The target is a four-helix bundle protein from Bacteroidota. Its site is a helical surface with aromatic side chains beside a run of charged ones, and the binder is an antibody Fv.

Target sequence: MFDFEKLDVYKKAKTFNSRIRDLLKTTKLDTSTNDQLRRAAFSIVLNLAEGSGRFTKPDRRNFYIISRSSIFECIAILDVLKDESLIEEKEFSEFYNQADELSRMLFTMIKNLQQ

Starting design: VH: QVQLQESGAELVRPGASVKLSCKASGYDYIFPRINWVKQRPGQGLEWIGNIYIRVGYTNYNQKFKDKATLTVDKSSNTAYIQLSSPTSEDSAVYYCTRLTEVFYYWGQGTTLTVSA VL: DIQLTQSPALMSASPGEKVTMTCSASSSVQFFYWYQQKPRSSPKPWIYLASNLASGVPARFSGSGSGTSYSLTISSMEAEDAATYYCQQDSFGSTTFGGGTKLELK

In silico complex, binder last:
């Protein structure tokens, strides 16, 4: 059960990251903003993988917290891009739904490691 | 902490304007959503759609896409459902629910009666 | 849209009997819930995230399952457990409810 949930969240994290990379290919951003968004999205995936390889619950939990925080960083960057009209409202809303789902999946995993 | 204050029962004629409200308080999640759920007498639960309170983005059940319009007033933290051209088929209890990260809080429901 | 099918639609049980009802999804779901509803009352949160009892729910209730198959179990039926039980899933910003299982006291 628990290990199965981590595999599903990992696939969804990769899908989110892939969509961010597609956005970066089709949207002209300054180098700093491009790098920040790319790193934040990838951080979701990498911290999930790192956490899954840890033996102790506190270590795993900490990596999952970092992964979840990276989702919020992505949304903050995208929100600024939306305010600057660099991405469409509809596109931002789709990322918003995906981020919400990922955040809730990671919350569940973090909660289960509180024991 | 999470509270939902729904508008009171409504009796309307067919075609009359109808707008139900749900005021939410106790925001502790970054993506708070209000869901609307319909239940006709003796029937099951039907999800109508939801709205993200802080940004106003909506998701609709396809069945209700042309019937319901969900909006939010951010200044009062109040979500609304407006039903277009109400008919007797719209007579039901309408629940608003508030999703935090993993738990749904339910209002007591608002009864809408569309009389002949 | 993910469809939820509850089985059975109607069942009865005598006090003390073990009760199991099921909810099947057309594809894998992320977040799964059960609700109890009695006549003239709003649905009550009963089980959240498939297996966590909501506040005030008696310990005789349990939930299990993952992916596409979920169940609610009452280890020993009591009169007050007679109600309609609904399952719910949400994923990708949308929600689906099952058709309900009406549990009657025999």
């Amino acid at each position: 059960m628990f290990d199965f949930e981590k595999l599903d969240v990992y696939k969804k994290a990769k899908t989110f990251n892939s969509r961010i990379r597609d956005l970066l290919k089709t949207t002209k951003l300054d180098t700093s903003t491009n790098d920040q968004l790319r790193r934040a999205a990838f951080s979701i995936v990498l911290n999930l993988a790192e956490g899954s390889g840890r033996f102790t619950k506190p270590d795993r939990r900490n990596f999952y917290i970092i992964s979840r925080s990276s989702i919020f960083e992505c949304i903050a960057i995208l929100d600024v891009l939306k305010d600057e009209s660099l991405i469409e409202e509809k596109e931002f809303s789709e990322f918003y739904n995906q981020a919400d789902e990922l955040s809730r999946m990671l919350f569940t995993m973090i909660k289960n490691l509180q024991q | 902490q999470v509270q939902l204050q729904e508008s009171g029962a409504e009796l309307v004629r067919p075609g009359a304007s109808v707008k139900l409200s749900c005021k939410a308080s106790g925001y502790d999640y970054i993506f708070p959503r209000i869901n609307w759920v319909k239940q006709r007498p003796g029937q099951g639960l039907e999800w109508i759609g939801n709205i993200y309170i802080r940004v106003g983005y909506t998701n609709y059940n396809q069945k209700f896409k042309d019937k319901a319009t969900l909006t939010v007033d951010k200044s009062s933290n109040t979500a609304y459902i407006q039903l277009s051209s109400p008919t007797s088929e719209d007579s039901a209890v309408y629940y608003c629910t508030r999703l935090t990260e993993v738990f749904y809080y339910w209002g007591q429901g608002t009864t809408l009666t569309v009389s002949a | 849209d993910i469809q939820l099918t509850q089985s059975p639609a109607l069942m009865s049980a005598s006090p003390g009997e073990k009760v199991t009802m099921t909810c099947s999804a057309s594809s894998s779901v992320q977040f799964f819930y059960w609700y109890q509803q009695k006549p003239r009352s709003s649905p009550k949160p009963w089980i959240y995230l498939a297996s966590n009892l909501a506040s005030g729910v008696p310990a005789r209730f349990s939930g299990s399952g993952s992916g596409t198959s979920y169940s609610l179990t009452i280890s020993s039926m009591e009169a007050e457990d007679a109600a309609t039980y609904y399952c719910q899933q949400d994923s990708f910003g949308s929600t689906t409810f099952g058709g309900g299982t009406k549990l009657e006291l025999k």

All structures and binding changes here are computed, not measured in the lab. H: and L: mark the binder's heavy and light chains, target residues have no prefix, and numbering is sequential along each chain.

In the starting design, our first running best, H:F31 lies against F72, I75, Y96, A99, D100 and S103. Nearby, H:R33 forms a salt bridge with D100, and L:D90 another with R104.

## Design 1

H:F31→W + H:V55→Y + H:N59→F + L:F31→W, placed in the running best, shifts predicted binding unfavorably. The tryptophans add hydrogen bonds to S103 and T108, and H:Y55 reaches K82 and F92. However, H:W31 loses I75, and H:F59 only rests against N97, where asparagine made a hydrogen bond. The extra bulk may cost more in fit than it returns.

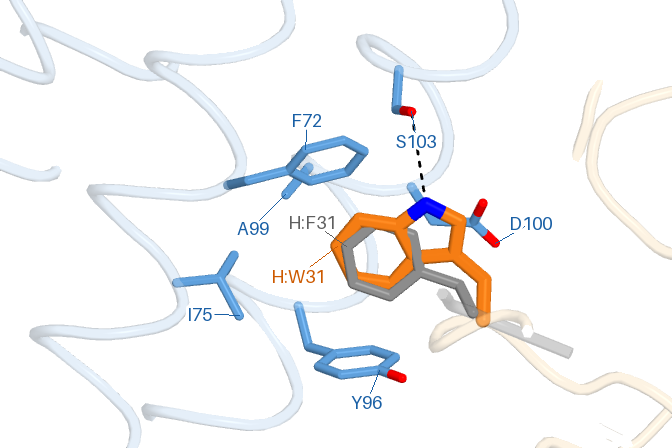
H:F31→W, with the old side chain gray, the new one orange, and target residues including F72, I75 and Y96 blue. Dashes in these pictures mark polar contacts in a single prediction; a bond that most other predictions lack is treated as absent in the text.

## Design 2

H:Y29→E + H:F31→N appears to impair modelled binding. H:Y29 hydrogen-bonds to D100 and leans on R104, whereas glutamate finds no lasting partner. H:N31 hydrogen-bonds to Y96 and D100 but gives up F72, I75 and A99, probably a poor trade on so nonpolar a patch.

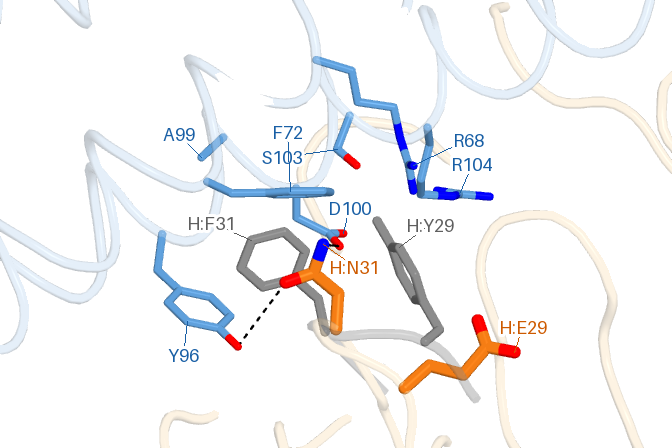
H:Y29→E + H:F31→N, shown with F72, Y96, D100 and R104.

## Design 3

The thing to know about H:V55→L + L:F31→H + L:D90→E + L:F92→K is that it greatly weakens the predicted interaction. No reliable arrangement of the complex emerges, so the new contacts are unknown. Lengthening the acid that pairs with R104, or putting lysine near K12, could plausibly contribute.

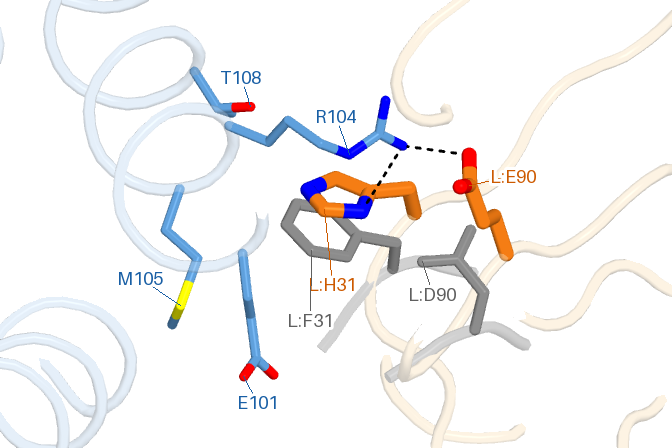
L:F31→H + L:D90→E, shown with E101, R104, M105 and T108.

## Design 4

In the modelled complex, the H:Y29→K + H:V102→M variant binds less favorably than the running best. Methionine keeps valine's contact with F107, but H:K29 holds neither D100 nor R104. Neither charge has engaged the target from this CDR-H1 position, suggesting that the tyrosine itself matters.

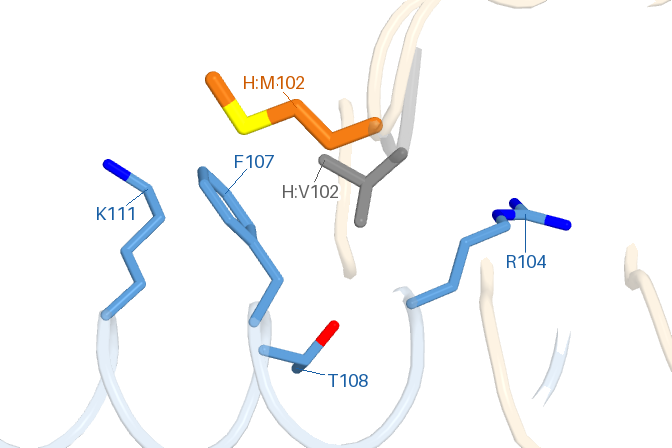
H:V102→M, shown with R104, F107, T108 and K111.

## Design 5

H:Y29→L + H:Y57→E, introduced into the running best, moves computed binding in an unfavorable direction. Leucine also fails to replace the contacts of H:Y29. In CDR-H2, H:Y57 covers F92, S93 and Y96 and hydrogen-bonds to E89, while glutamate merely grazes S93. An acid near E89 may be unwelcome.

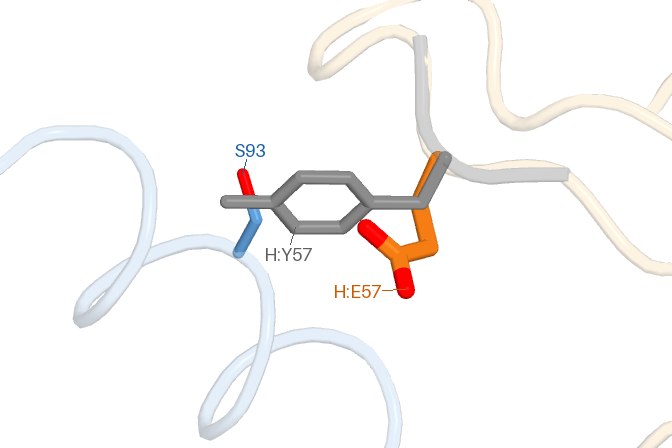
H:Y57→E beside S93, with the old binder superimposed on the new pose.

## Design 6

H:F31→Q + H:R33→N appears to impair predicted binding. Glutamine keeps none of the ring's packing, and asparagine only brushes D100, where arginine formed a salt bridge. Neighboring H:Y29 loses its bond to D100 and H:I30 leaves F72, so CDR-H1 seems to loosen as a whole.

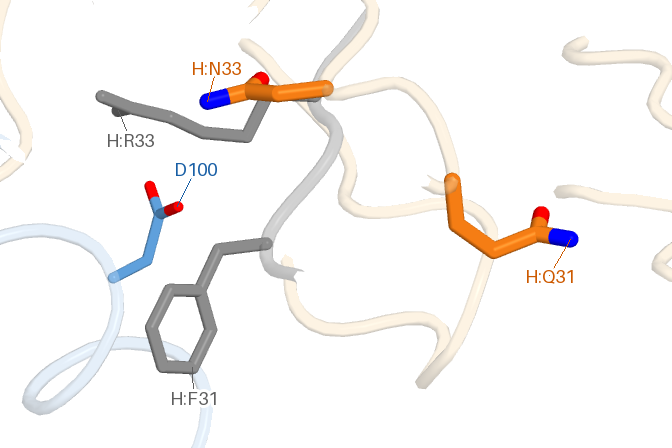
H:F31→Q + H:R33→N beside D100, with the old binder superimposed on the new pose.

## Design 7

The main point about H:I53→L + L:N52→Q is that it strengthens the predicted interaction. In CDR-L2, the longer glutamine settles against K111, which asparagine hardly reached. Neither residue at H:53 holds the target, though nearby H:V55 gains S93 and H:Y57 gains E94. Extra reach or an adjustment of CDR-H2 could be responsible. Both edits enter the running best.

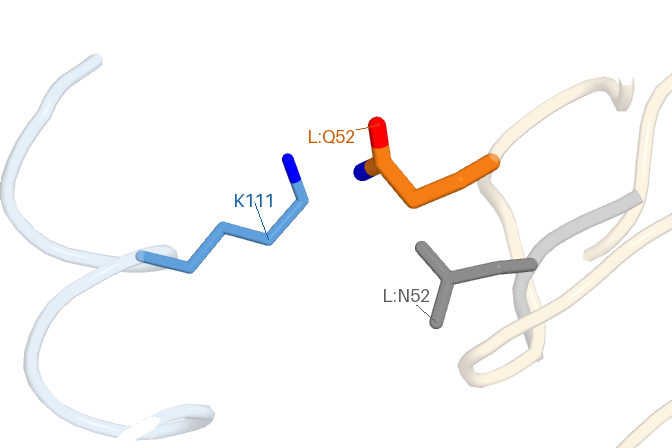
L:N52→Q beside K111.

## Design 8

As modelled, the H:R33→K + L:L49→R variant binds less favorably than the running best. Lysine preserves the salt bridge to D100 and still sits near the like charge of R104. L:R49 keeps leucine's contact with T108, but both it and L:Q52 lose K111, perhaps because the new positive charge repels that lysine.

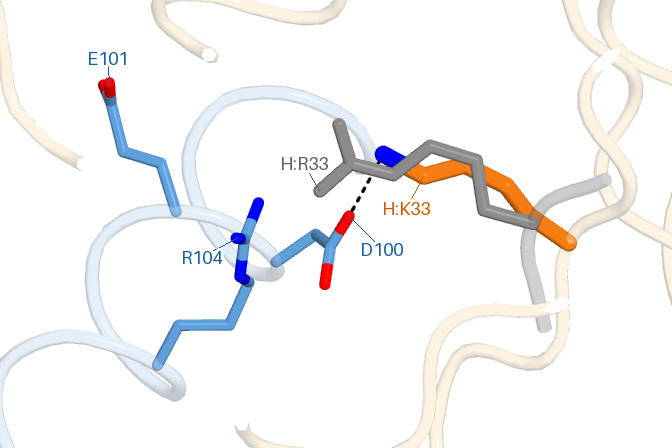
H:R33→K, shown with D100, E101 and R104.

## Design 9

H:V55→F + H:N59→Y, placed in the running best, leaves predicted binding about where it was. H:F55 keeps F92 and Y96 and trades S93 for D79 and K82. H:Y59 lies more fully against N97, but H:Y52 and H:Y57 stop packing there. Gains and losses may cancel, and neither edit is kept.

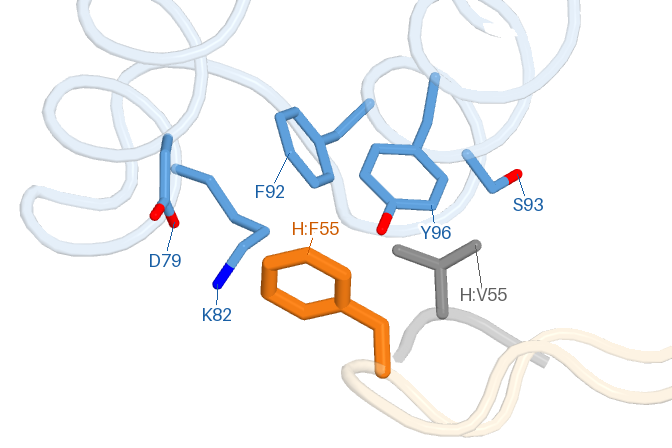
H:V55→F, shown with D79, K82, F92, S93 and Y96.

## Design 10

H:E101→Y + L:Y48→Q appears to impair computed binding. In CDR-H3, tyrosine retains F107 and the backbone hydrogen bond to R104, but replaces the salt bridge to R68 with simple packing. Framework position L:48 loses a glancing contact with K111. The missing charge pair is a likely cause, though it is not tested alone.

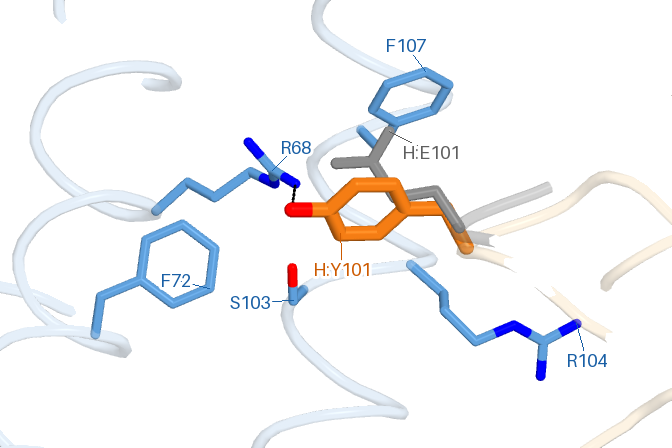
H:E101→Y, shown with R68, R104 and F107.

## Design 11

The thing to know about H:Y29→F + H:R33→F is that it sharply weakens the predicted interaction. The binder cannot be placed with confidence. The edits remove both a hydroxyl and a positive charge that engaged D100, and plain rings presumably make poor partners for that carboxylate.

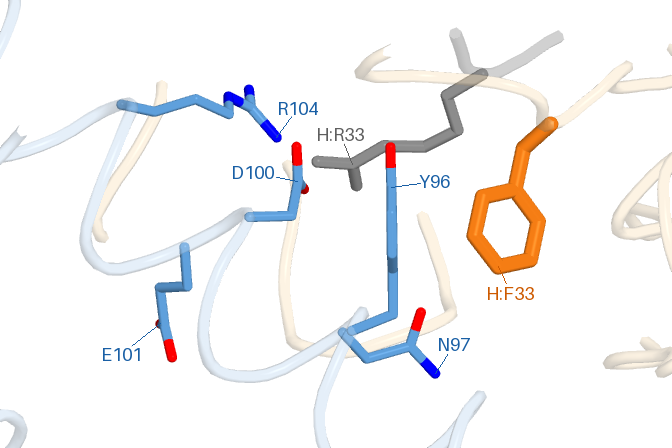
H:R33→F, shown with Y96, D100 and R104.

## Design 12

In the computed complex, the H:Y57→V + H:V102→I + L:Q30→N + L:T95→V variant binds more favorably than the running best. H:V57 sits on F92 and S93, where tyrosine had come to lie along S93, E94 and N97. H:I102 keeps F107 and adds K111. L:N30 remains peripheral, and L:95 has no stable contact before or after. The heavy chain's nonpolar packing may explain the gain, but no edit is isolated. All four carry forward.

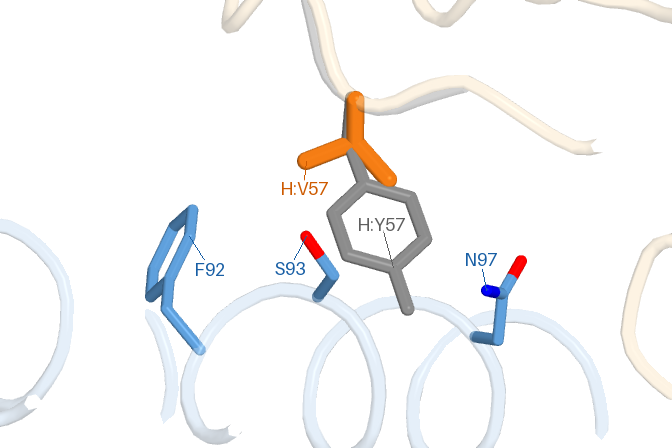
H:Y57→V near F92, S93 and N97, with the old binder superimposed on the new pose.

## Design 13

H:Y29→P + H:Y52→F + L:D90→H + L:G93→R, placed in the running best, shifts predicted binding very unfavorably. The new geometry is too uncertain to read. Chemically, the edits remove the tyrosine hydroxyls serving N97, D100 and S103, take away the acid paired with R104, and add a bulky cation near N97. Any of these could matter.

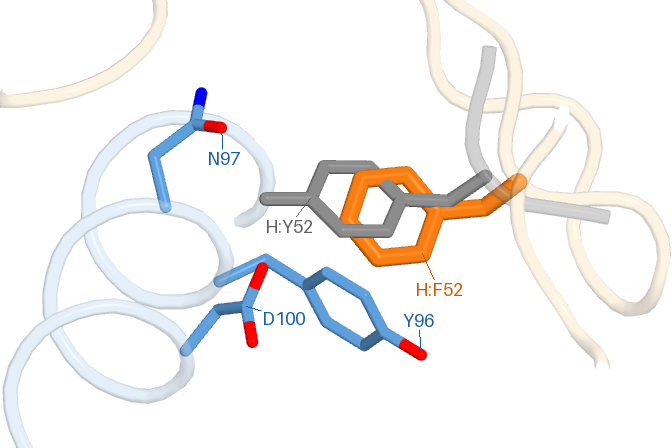
H:Y52→F near Y96, N97 and D100, with the variant superimposed on the earlier pose.

## Design 14

H:V55→Y + H:F103→Y appears to impair modelled binding. H:Y55 keeps F92 and Y96 and adds a hydrogen bond to D79, while H:Y103 reaches F107 from a previously unengaged position. The only loss is H:Y29 leaving R104, so the contacts do not readily explain the result.

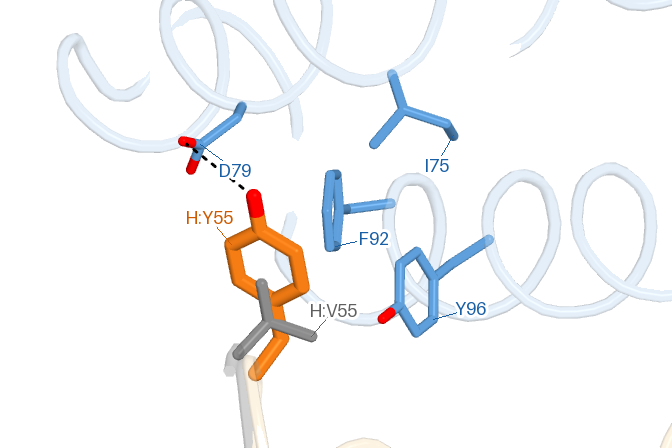
H:V55→Y, shown with I75, D79, F92 and Y96.

## Design 15

What matters about H:P32→D + L:F92→I is that it strengthens the predicted interaction. In CDR-L3, isoleucine trades K12 for N97, keeping Q98 and the backbone hydrogen bond to E101. H:32 has no stable target contact either way, but H:Y29 moves from D100 and R104 to hydrogen-bond with R68 and lie against F72. Removing proline may let CDR-H1 resettle, though either edit could be responsible. Both join the running best.

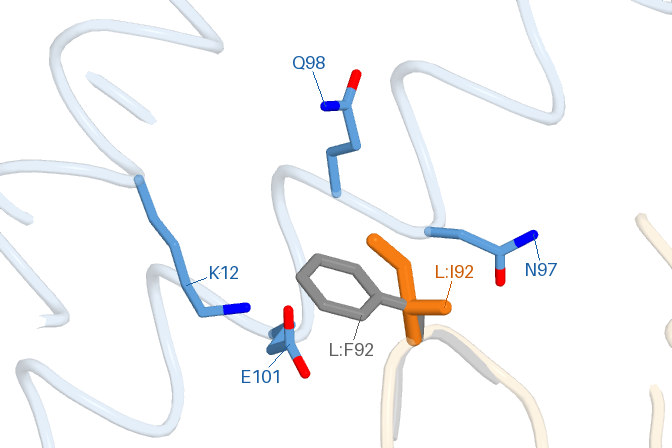
L:F92→I, shown with K12, N97, Q98 and E101.

## Design 16

In the modelled complex, the H:Y52→H + L:D90→Y variant binds far less favorably than the running best. Histidine keeps Y96 and the hydrogen bond to D100 but loses the one to N97. L:Y90 hydrogen-bonds to D100 and touches R104, yet cannot balance the arginine's charge as aspartate did. Both losses probably count.

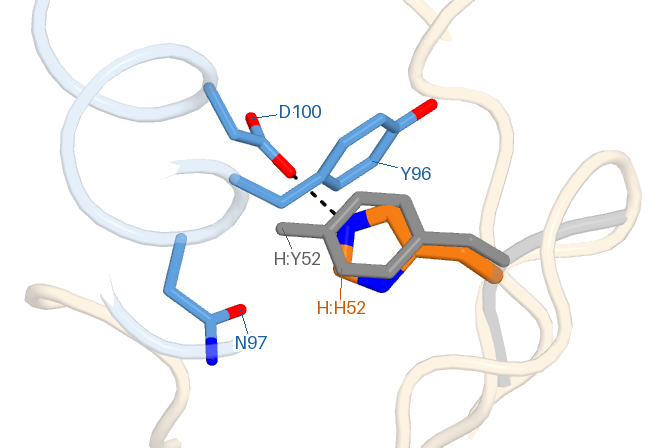
H:Y52→H, shown with Y96, N97 and D100.

## The overall best and what this target wants

Design 15 is the overall best, with predicted binding far better than the start. It carries H:P32→D + H:I53→L + H:Y57→V + H:V102→I + L:Q30→N + L:N52→Q + L:F92→I + L:T95→V.

Final design: VH: QVQLQESGAELVRPGASVKLSCKASGYDYIFDRINWVKQRPGQGLEWIGNIYLRVGVTNYNQKFKDKATLTVDKSSNTAYIQLSSPTSEDSAVYYCTRLTEIFYYWGQGTTLTVSA VL: DIQLTQSPALMSASPGEKVTMTCSASSSVNFFYWYQQKPRSSPKPWIYLASQLASGVPARFSGSGSGTSYSLTISSMEAEDAATYYCQQDSIGSVTFGGGTKLELK

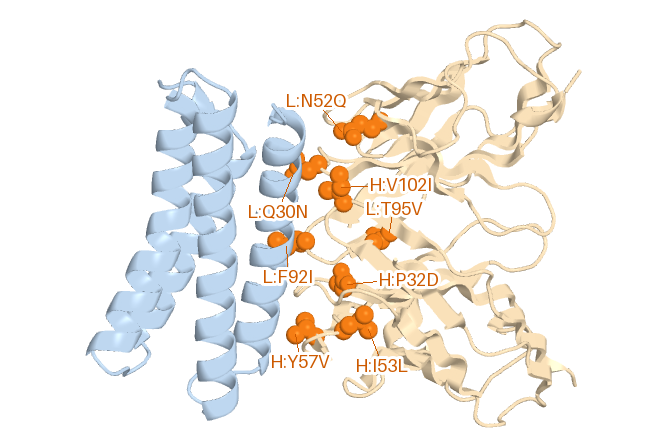
The final complex, with the target pale blue, the binder pale orange, and side chains that differ from the start as orange spheres.

The predictions favor preserving the center of the interface. That means a phenyl ring at H:31 against F72, I75 and Y96, and tyrosines at H:29 and H:52 that both pack and hydrogen-bond. It also means complementary charges: H:R33 for D100, H:E101 for R68 and L:D90 for R104. Every design replacing L:D90 fares far worse, even with glutamate, although edits always come in groups and each position's role remains an inference.

Around that center, the predictions favor branched nonpolar side chains at H:57 against F92 and S93, at H:102 against F107, and at L:92 against N97 and Q98, with glutamine at L:52 reaching K111. They argue against polar replacements for H:F31, tyrosine at H:55, a positive charge beside K111, and giving up a salt bridge for a larger ring.